Side-chain requirements for a minibinder against holo-[acyl-carrier-protein] synthase

A helix lying across a β-sheet faces a mixed chemical problem: it must cover nonpolar side chains while accommodating the hydroxyls, charges and backbone groups among them. The site considered here, on holo-[acyl-carrier-protein] synthase from Gammaproteobacteria, presents such a surface to an 86-residue minibinder. All structures are modelled, and every statement about binding is a prediction drawn from them rather than a measurement.

The target sequence is: MKSSFEGFFVFGRHMILGIGSDMVEVARIAALQQKHPTFAQRILCEQEYAQWQSRKACVAFLAKRWAAKEAVFKALGTGLRDGMRFQQVCIENDALGKPEVCLHGAAAQRAAQMGIRVIHLSLSDERNFALAFAVAEGDLTGTV

The starting binder is: GLTPRERAGQARAVLRRIARAAKDPKVSEMAPLLARQLDQLRRQLSPETARRVFRIFTERFIRDFRERFSPEVARLLRELARVEAS

Modelled complex:
């Protein structure tokens, strides 16, 4: 309880309320999708699923999303419990290609309870790996 | 603090040292991936936050894959994180 989230140190008004990271082998994700045809549907939100299909169901895309969503849930500190689902995290790119984290449902409710205003995300892949880092930043002083 | 060119140059030098020290080809792949991730994240964080967060992420990275990283490679990964936060 008292040490649930590393980075609970105040930097002026902006606080790090949680952090998460995940790395996965692309081949592992390929095997999961091959063995479980509904795997991608369970991981990707509706918009991401359409993107994935338009990219010929690229496994690297799926691996990056999985790692990113794992990292986000770790930053929220709850895992996939209490109604948490991967589809509640949707990763979109802004006009400059920067990934943006959009939360829905139980994930959004958790972020609001923590005072999170933004989740910074980095994600990339190499031939064999996908890696993601998530940093949840917000303000515990209430309304701003 | 380092200019972006200086940081990139120093990061490349550290990556070359990791590649020479690593016996596992997967380590040679993992280190550049970490470097790219930290660089992307640095653009979104204040310098003070980046220094602290990069240390935490790098220690978790080293811990999670400790059977792949020699003590020398672990030290170099920490140096890489310091360079990327600079």
């Amino acid at each position: 309880m008292k040490s649930s989230f590393e980075g609970f140190f105040v930097f002026g008004r902006h606080m790090i309320l949680g952090i998460g990271s995940d790395m996965v082998e692309v081949a592992r994700i390929a095997a999961l999708q091959q063995k479980h045809p509904t795997f991608a549907q369970r991981i990707l939100c509706e918009q991401e699923y359409a993107q994935w299909q338009s990219r010929k169901a690229c496994v690297a895309f799926l691996a990056k999303r999985w790692a990113a969503k794992e990292a986000v849930f770790k930053a929220l500190g709850t895992g996939l419990r209490d109604g948490m689902r991967f589809q509640q995290v949707c990763i979109e790119n802004d006009a400059l290609g920067k990934p943006e984290v959009c939360l829905h449902g139980a994930a959004a409710q958790r972020a609001a309870q923590m005072g999170i205003r933004v989740i910074h995300l980095s994600l990339s892949d190499e031939r064999n790996f996908a890696l993601a880092f998530a940093v949840a930043e917000g303000d515990l002083t209430g309304t701003v | 603090g380092l200019t972006p060119r200086e940081r990139a140059g120093q990061a490349r030098a550290v990556l070359r040292r990791i590649a020479r020290a690593a016996k596992d080809p997967k380590v040679s792949e993992m280190a550049p991936l970490l470097a790219r991730q930290l660089d992307q994240l640095r653009r979104q964080l204040s310098p003070e936050t980046a220094r602290r967060v990069f240390r935490i992420f790098t220690e978790r990275f080293i811990r999670d894959f400790r059977e792949r990283f020699s003590p020398e490679v672990a030290r170099l990964l920490r140096e890489l994180a310091r360079v990327e936060a600079s």

Helix 2 of the starting binder lies mainly against the target's strands and loop between H120 and V135, while helix 3 reaches the target segment from I16 to M23. Each step makes substitutions in the binder and is compared with the parent, the best design up to that point.

The first step is L33A/R60L. Binder L33 rests against target S124, D125, F129 and L131, and R60 against target I19. The L33A/R60L variant shows essentially unchanged predicted binding, and the parent is kept. A33 touches target E126 and F129, while L60 only grazes S21. Neither long side chain seems essential here.

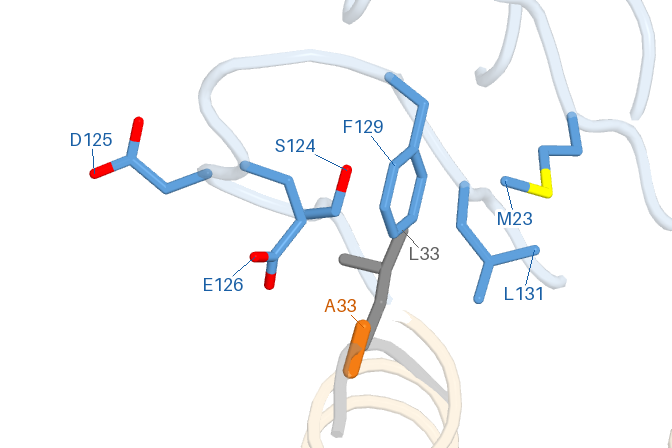
L33A beside target S124, D125, E126, F129 and L131, with the old side chain gray, the new one orange and target residues blue. These views use one predicted model apiece and draw its polar contacts as dashes; only those that persist from model to model count as bonds in the text.

F57H alters a helix 3 ring that covers target I19, G20, S21, F133 and V135. Against the target, F57H makes for a far worse binder in the prediction and is set aside. The variant cannot be placed reliably, so its contacts are unknown. A polar imidazole is probably a poor match for this largely nonpolar patch.

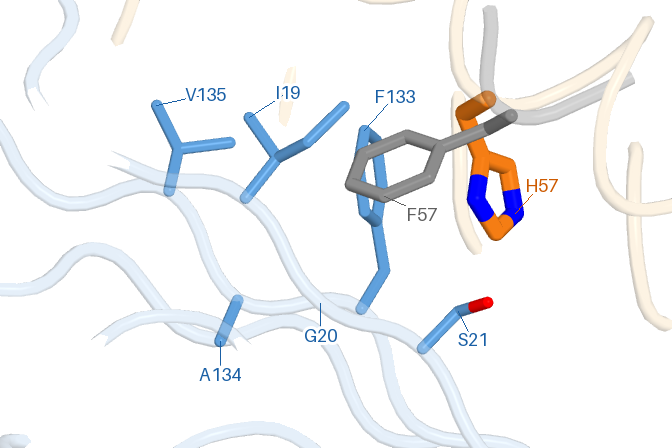
F57H with target I19, G20, S21, F133 and V135.

Q37H changes a helix 2 glutamine that lies against target S122, L123, L131 and F133, hydrogen bonding to the backbone of L123 and L131. Introducing Q37H decreases the binder's predicted affinity, so glutamine stays. H37 bonds to target S124 and the L131 backbone, but binder R36 and Q40 lose their bonds to the target backbone. The rigid ring may fit only at its neighbours' expense.

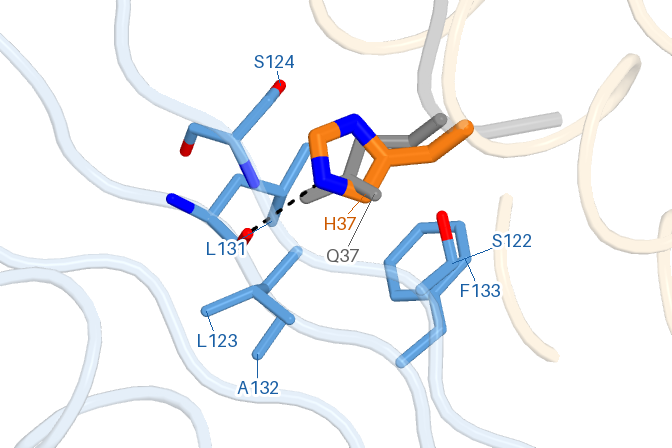
Q37H among target S122, L123, S124, L131 and F133.

In E29Y/F65N, the original glutamate touches target E126, N128 and F129 and hydrogen bonds to R127 and N128, while the phenylalanine contacts target M23. The model indicates that E29Y/F65N strengthens the interface, and this variant becomes the parent. Y29 lies along target E126, R127 and F129 and bonds to N128, whereas N65 scarcely reaches M23. Replacing a carboxylate near the acidic E126 with a broad ring could help, although neither substitution can be credited separately.

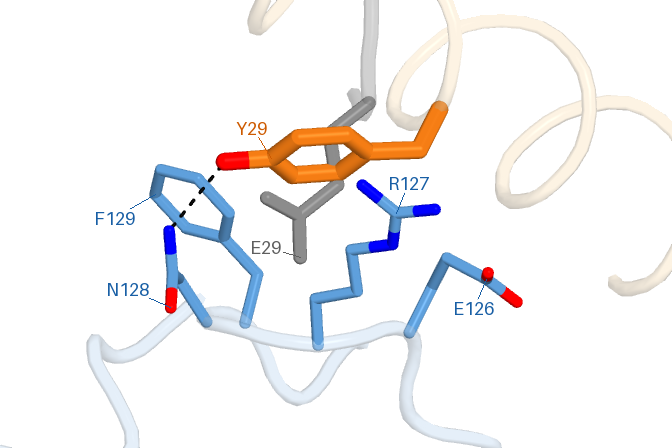
E29Y beside target E126, R127, N128 and F129.

F57H/R60L combines two helix 3 substitutions. In the new parent, F57 covers the same patch as before, and R60 touches target I19 and forms a salt bridge with E6. With F57H/R60L, the modelled complex seems far more loosely bound, and the pair is dropped. H57 retains only target F133, and L60 touches E6 without pairing charges. Because F57H was already damaging alone, histidine is the likelier cause.

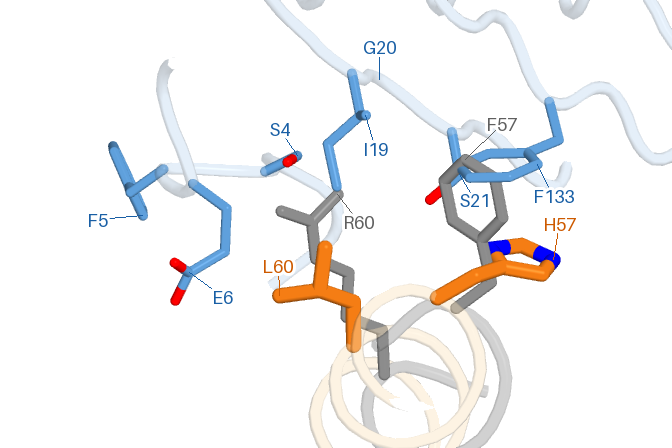
F57H/R60L with target E6, I19, G20, S21 and F133.

Q37Y/L45V replaces the glutamine bonded to target S122, L123, S124 and L131, together with a loop leucine touching target H120. The predicted outcome of Q37Y/L45V is a large loss of binding, leaving the parent in place. No dependable arrangement of the complex emerges. Tyrosine may be too bulky for position 37, in keeping with the histidine result, though the valine may also contribute.

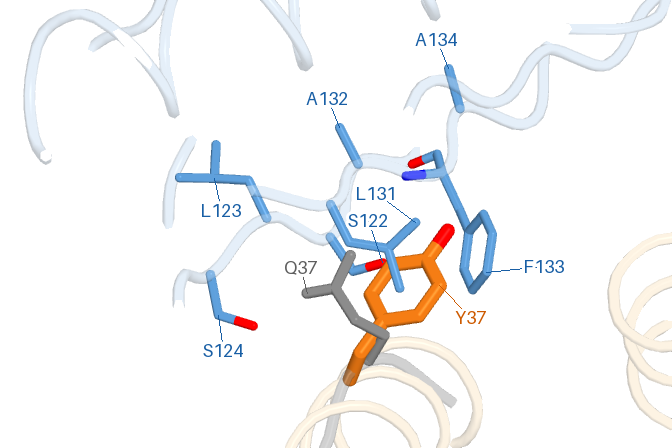
Q37Y, laid onto the parent's pose, near target S122, L123, S124, L131 and F133.

Y29I/R60N exchanges the tyrosine lying along target E126 to F129 and the arginine contacting target E6 and I19. The Y29I/R60N variant shows poorer predicted binding and is not retained. I29 keeps target E126 and F129 but loses R127 and N128, and N60 merely brushes S21. The lost polar contacts may add up, but the cost cannot be assigned to either position.

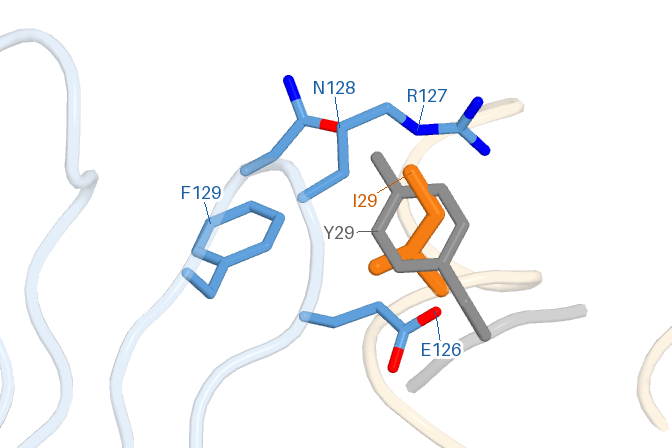
Y29I next to target E126, R127, N128 and F129.

L33H acts on a leucine that now touches target S124, D125, E126 and L131. Against the target, L33H is expected to make a far worse binder, so leucine remains. H33 hydrogen bonds to target E126 and touches F129 but leaves L131, while binder Y29 loses target R127 and N128. Since alanine was tolerated earlier, the difficulty probably lies in accommodating a polar ring.

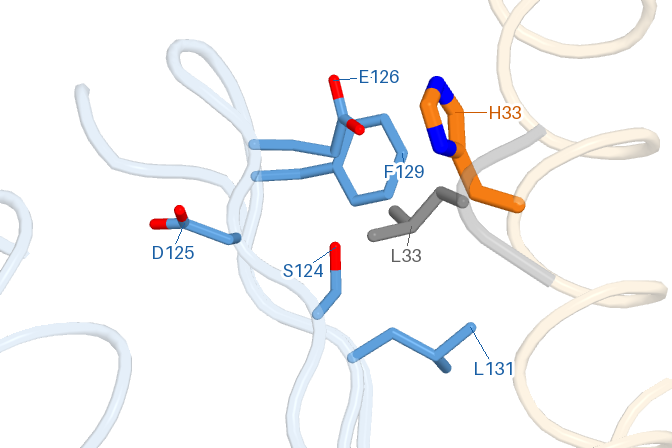
L33H among target S124, D125, E126, F129 and L131.

D64V concerns a helix 3 aspartate with no persistent target contact. Introducing D64V sharply decreases computed affinity, and the parent stands. V64 makes no lasting contact either, while binder Y29 shifts its hydrogen bond from target N128 to R127 and leaves F129. These contacts do not explain so large an effect; valine's low helix propensity is one possibility.

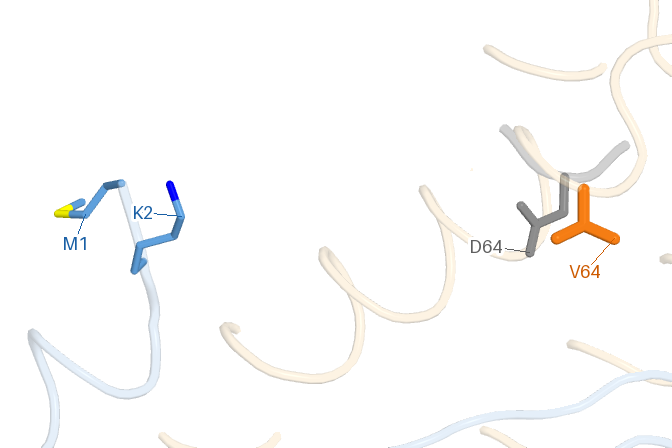
D64V shown with target M1 and K2.

M30I/L41S alters two helix 2 residues: M30 contacts target M23 and F129, and L41 contacts target H120, S122, F133 and V135. According to the model, M30I/L41S greatly weakens the interface, and it is discarded. I30 keeps only F129, while S41 bonds to S122 and touches F133 but no longer reaches H120 or V135. A hydrogen bond probably cannot repay the nonpolar coverage lost across the two positions.

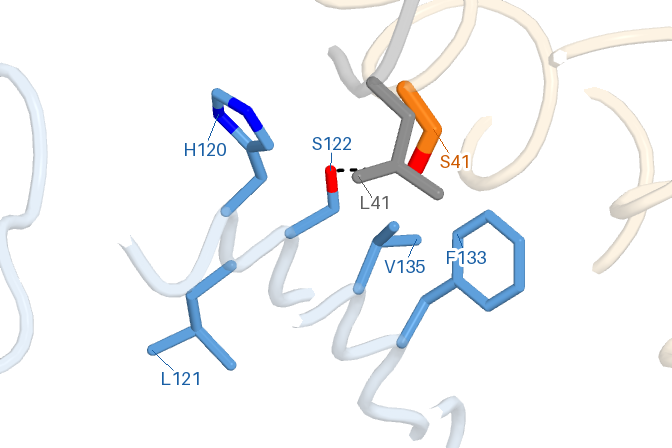
L41S with target H120, L121, S122, F133 and V135.

Y29A/L33A shortens the tyrosine on the target's loop and the leucine against target S124, D125, E126 and L131. With Y29A/L33A, the modelled complex seems about as tightly bound, and the parent is unchanged. A29 hardly reaches target F129, A33 touches E126 and F129, and binder R68 gains a salt bridge to target E25. This region appears to accept small side chains, perhaps helped by the new charge pair.

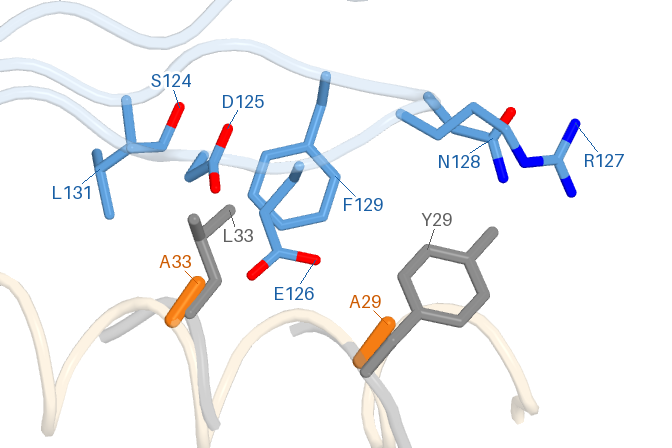
Y29A/L33A beside target S124 through F129 and L131.

Q37N removes one methylene from the residue that hydrogen bonds to the target backbone at S122, L123, S124 and L131. The outcome of Q37N is a large predicted gain in binding, making this variant the parent. N37 bonds to target S122 and S124, giving up the bonds to the target backbone while staying against L131 and F133. Binder L33 regains target F129, and binder R68 pairs with target E25. The shorter amide plausibly suits the serine hydroxyls and lets the helix settle without crowding.

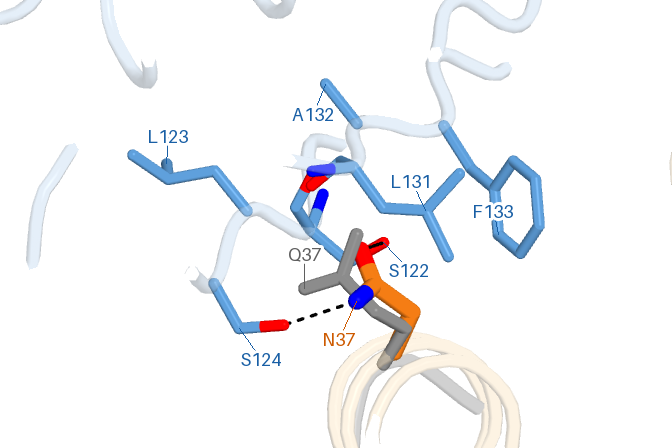
Q37N among target S122, S124, L131 and F133.

L45R/V53I replaces the loop leucine now resting on target H120 and V135, and a helix 3 valine that skims target I19 and V135. The L45R/V53I variant shows much poorer predicted binding and is rejected. R45 keeps H120 and forms a salt bridge with target E137, and I53 reaches target I16. However, binder positions 41 and 45 both lose V135, and Q44 loses its bond to the target L121 backbone. The added charge pair apparently fails to offset this disturbance, whichever substitution causes it.

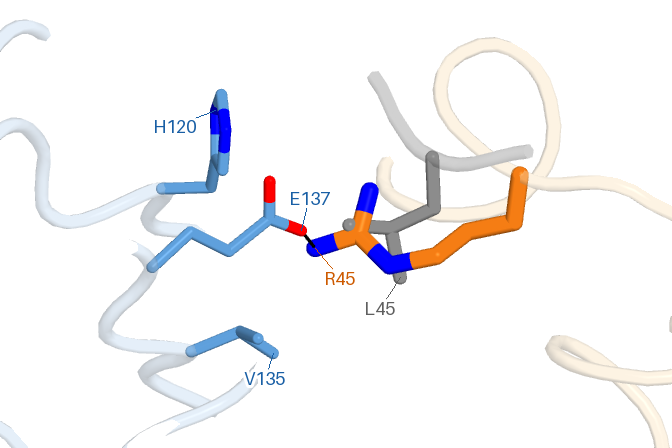
L45R with target H120, V135 and E137.

In L38I/F57V, both original residues contact target F133, and F57 also spans I19, G20, S21 and V135. Against the target, L38I/F57V makes for a binder predicted to be about equal to the parent, which is kept. I38 has no consistent contact and V57 touches only F133, but binder V53 now rests on target I16 and V135. This repacking may compensate, and the contrast with histidine suggests that nonpolar character matters more than size at position 57.

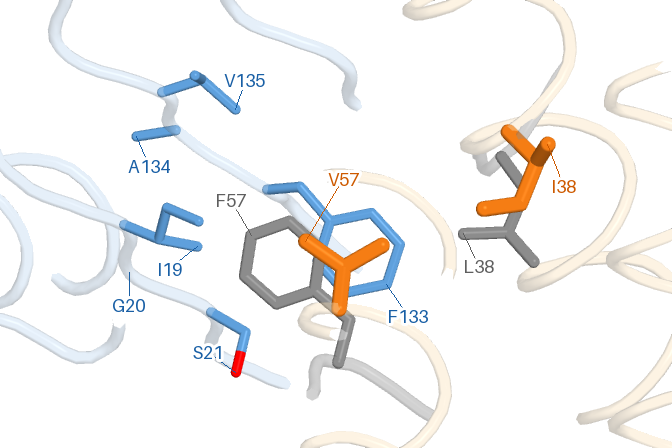
L38I/F57V near target I19, G20, S21, F133 and V135.

P32R changes a helix 2 proline that has no regular partner on the target. Introducing P32R greatly decreases predicted affinity, so proline is retained. R32 forms a salt bridge with target E126, but binder M30 loses target F129 and binder F61 loses target M23 and L131. The proline may shape the helix in a way that supports this nonpolar packing.

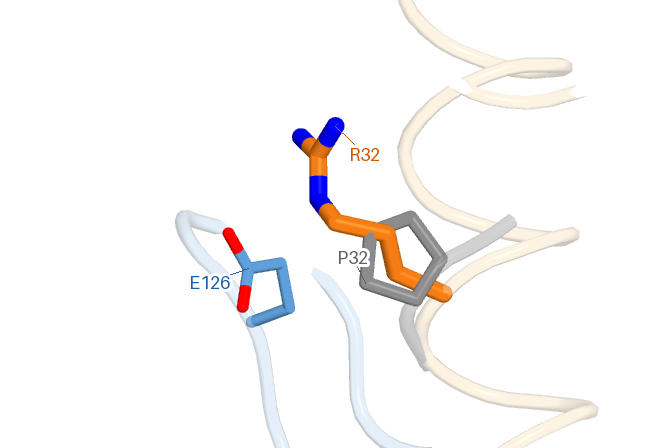
P32R beside target E126.

M30L exchanges the methionine lying against target M23 and F129. The model suggests that M30L leaves the interface about as strong, and the parent is kept. L30 reaches both partners, although binder F61 loses target M23 and binder R68 loses its bridge to target E25. Leucine seems an adequate nonpolar replacement.

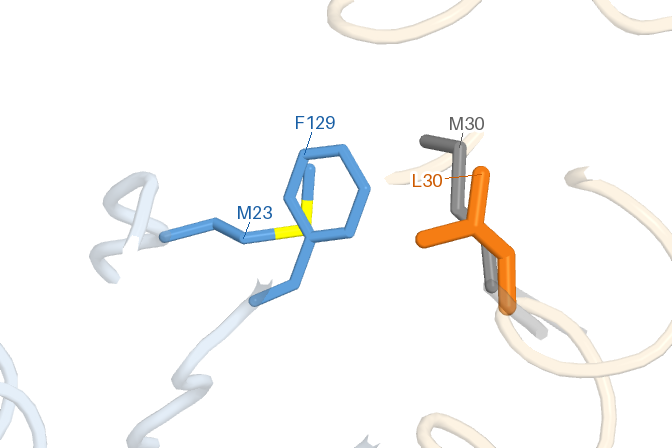
M30L with target M23 and F129.

The best design overall carries E29Y/Q37N/F65N. Its interface is modelled with confidence, and it is predicted to bind far better than the starting binder.

Its sequence is: GLTPRERAGQARAVLRRIARAAKDPKVSYMAPLLARNLDQLRRQLSPETARRVFRIFTERFIRDNRERFSPEVARLLRELARVEAS

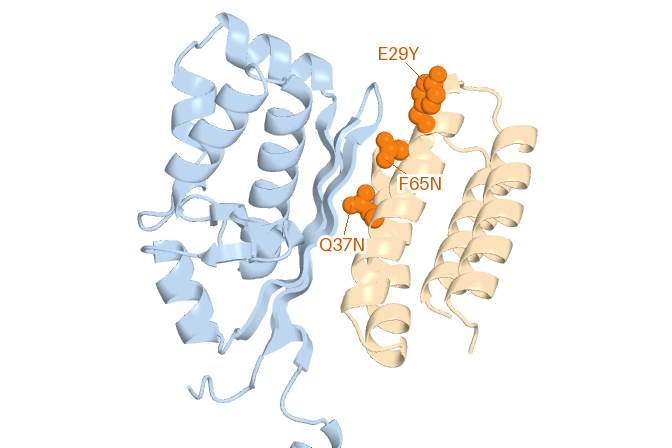
The final complex, with the target pale blue, the binder pale orange and the side chains of E29Y/Q37N/F65N as orange spheres.

The predictions favor a compact polar contact surrounded by nonpolar packing. The clearest preference is at binder position 37, where asparagine engages target S122 and S124 and larger side chains fare worse. Around it, binder L34, L38, L41, L45 and F57 cover target F133 and V135, while M30 and F61 cover target M23, F129 and L131. Position 30 accepts methionine or leucine, and position 57 accepts phenylalanine or, alongside L38I, valine. Leucine remains the supported choice at 41 and 45, although that evidence comes from paired substitutions.

Near the target's loop, the predictions favor Y29 in combination with N65, yet tolerate alanine at 29 and 33 together. They argue against histidine at 33 or 57, rings at 37, and the substitutions P32R and D64V, even though neither P32 nor D64 steadily touches the target. Above all, they disfavor gaining a salt bridge or hydrogen bond at the cost of nonpolar coverage of the sheet.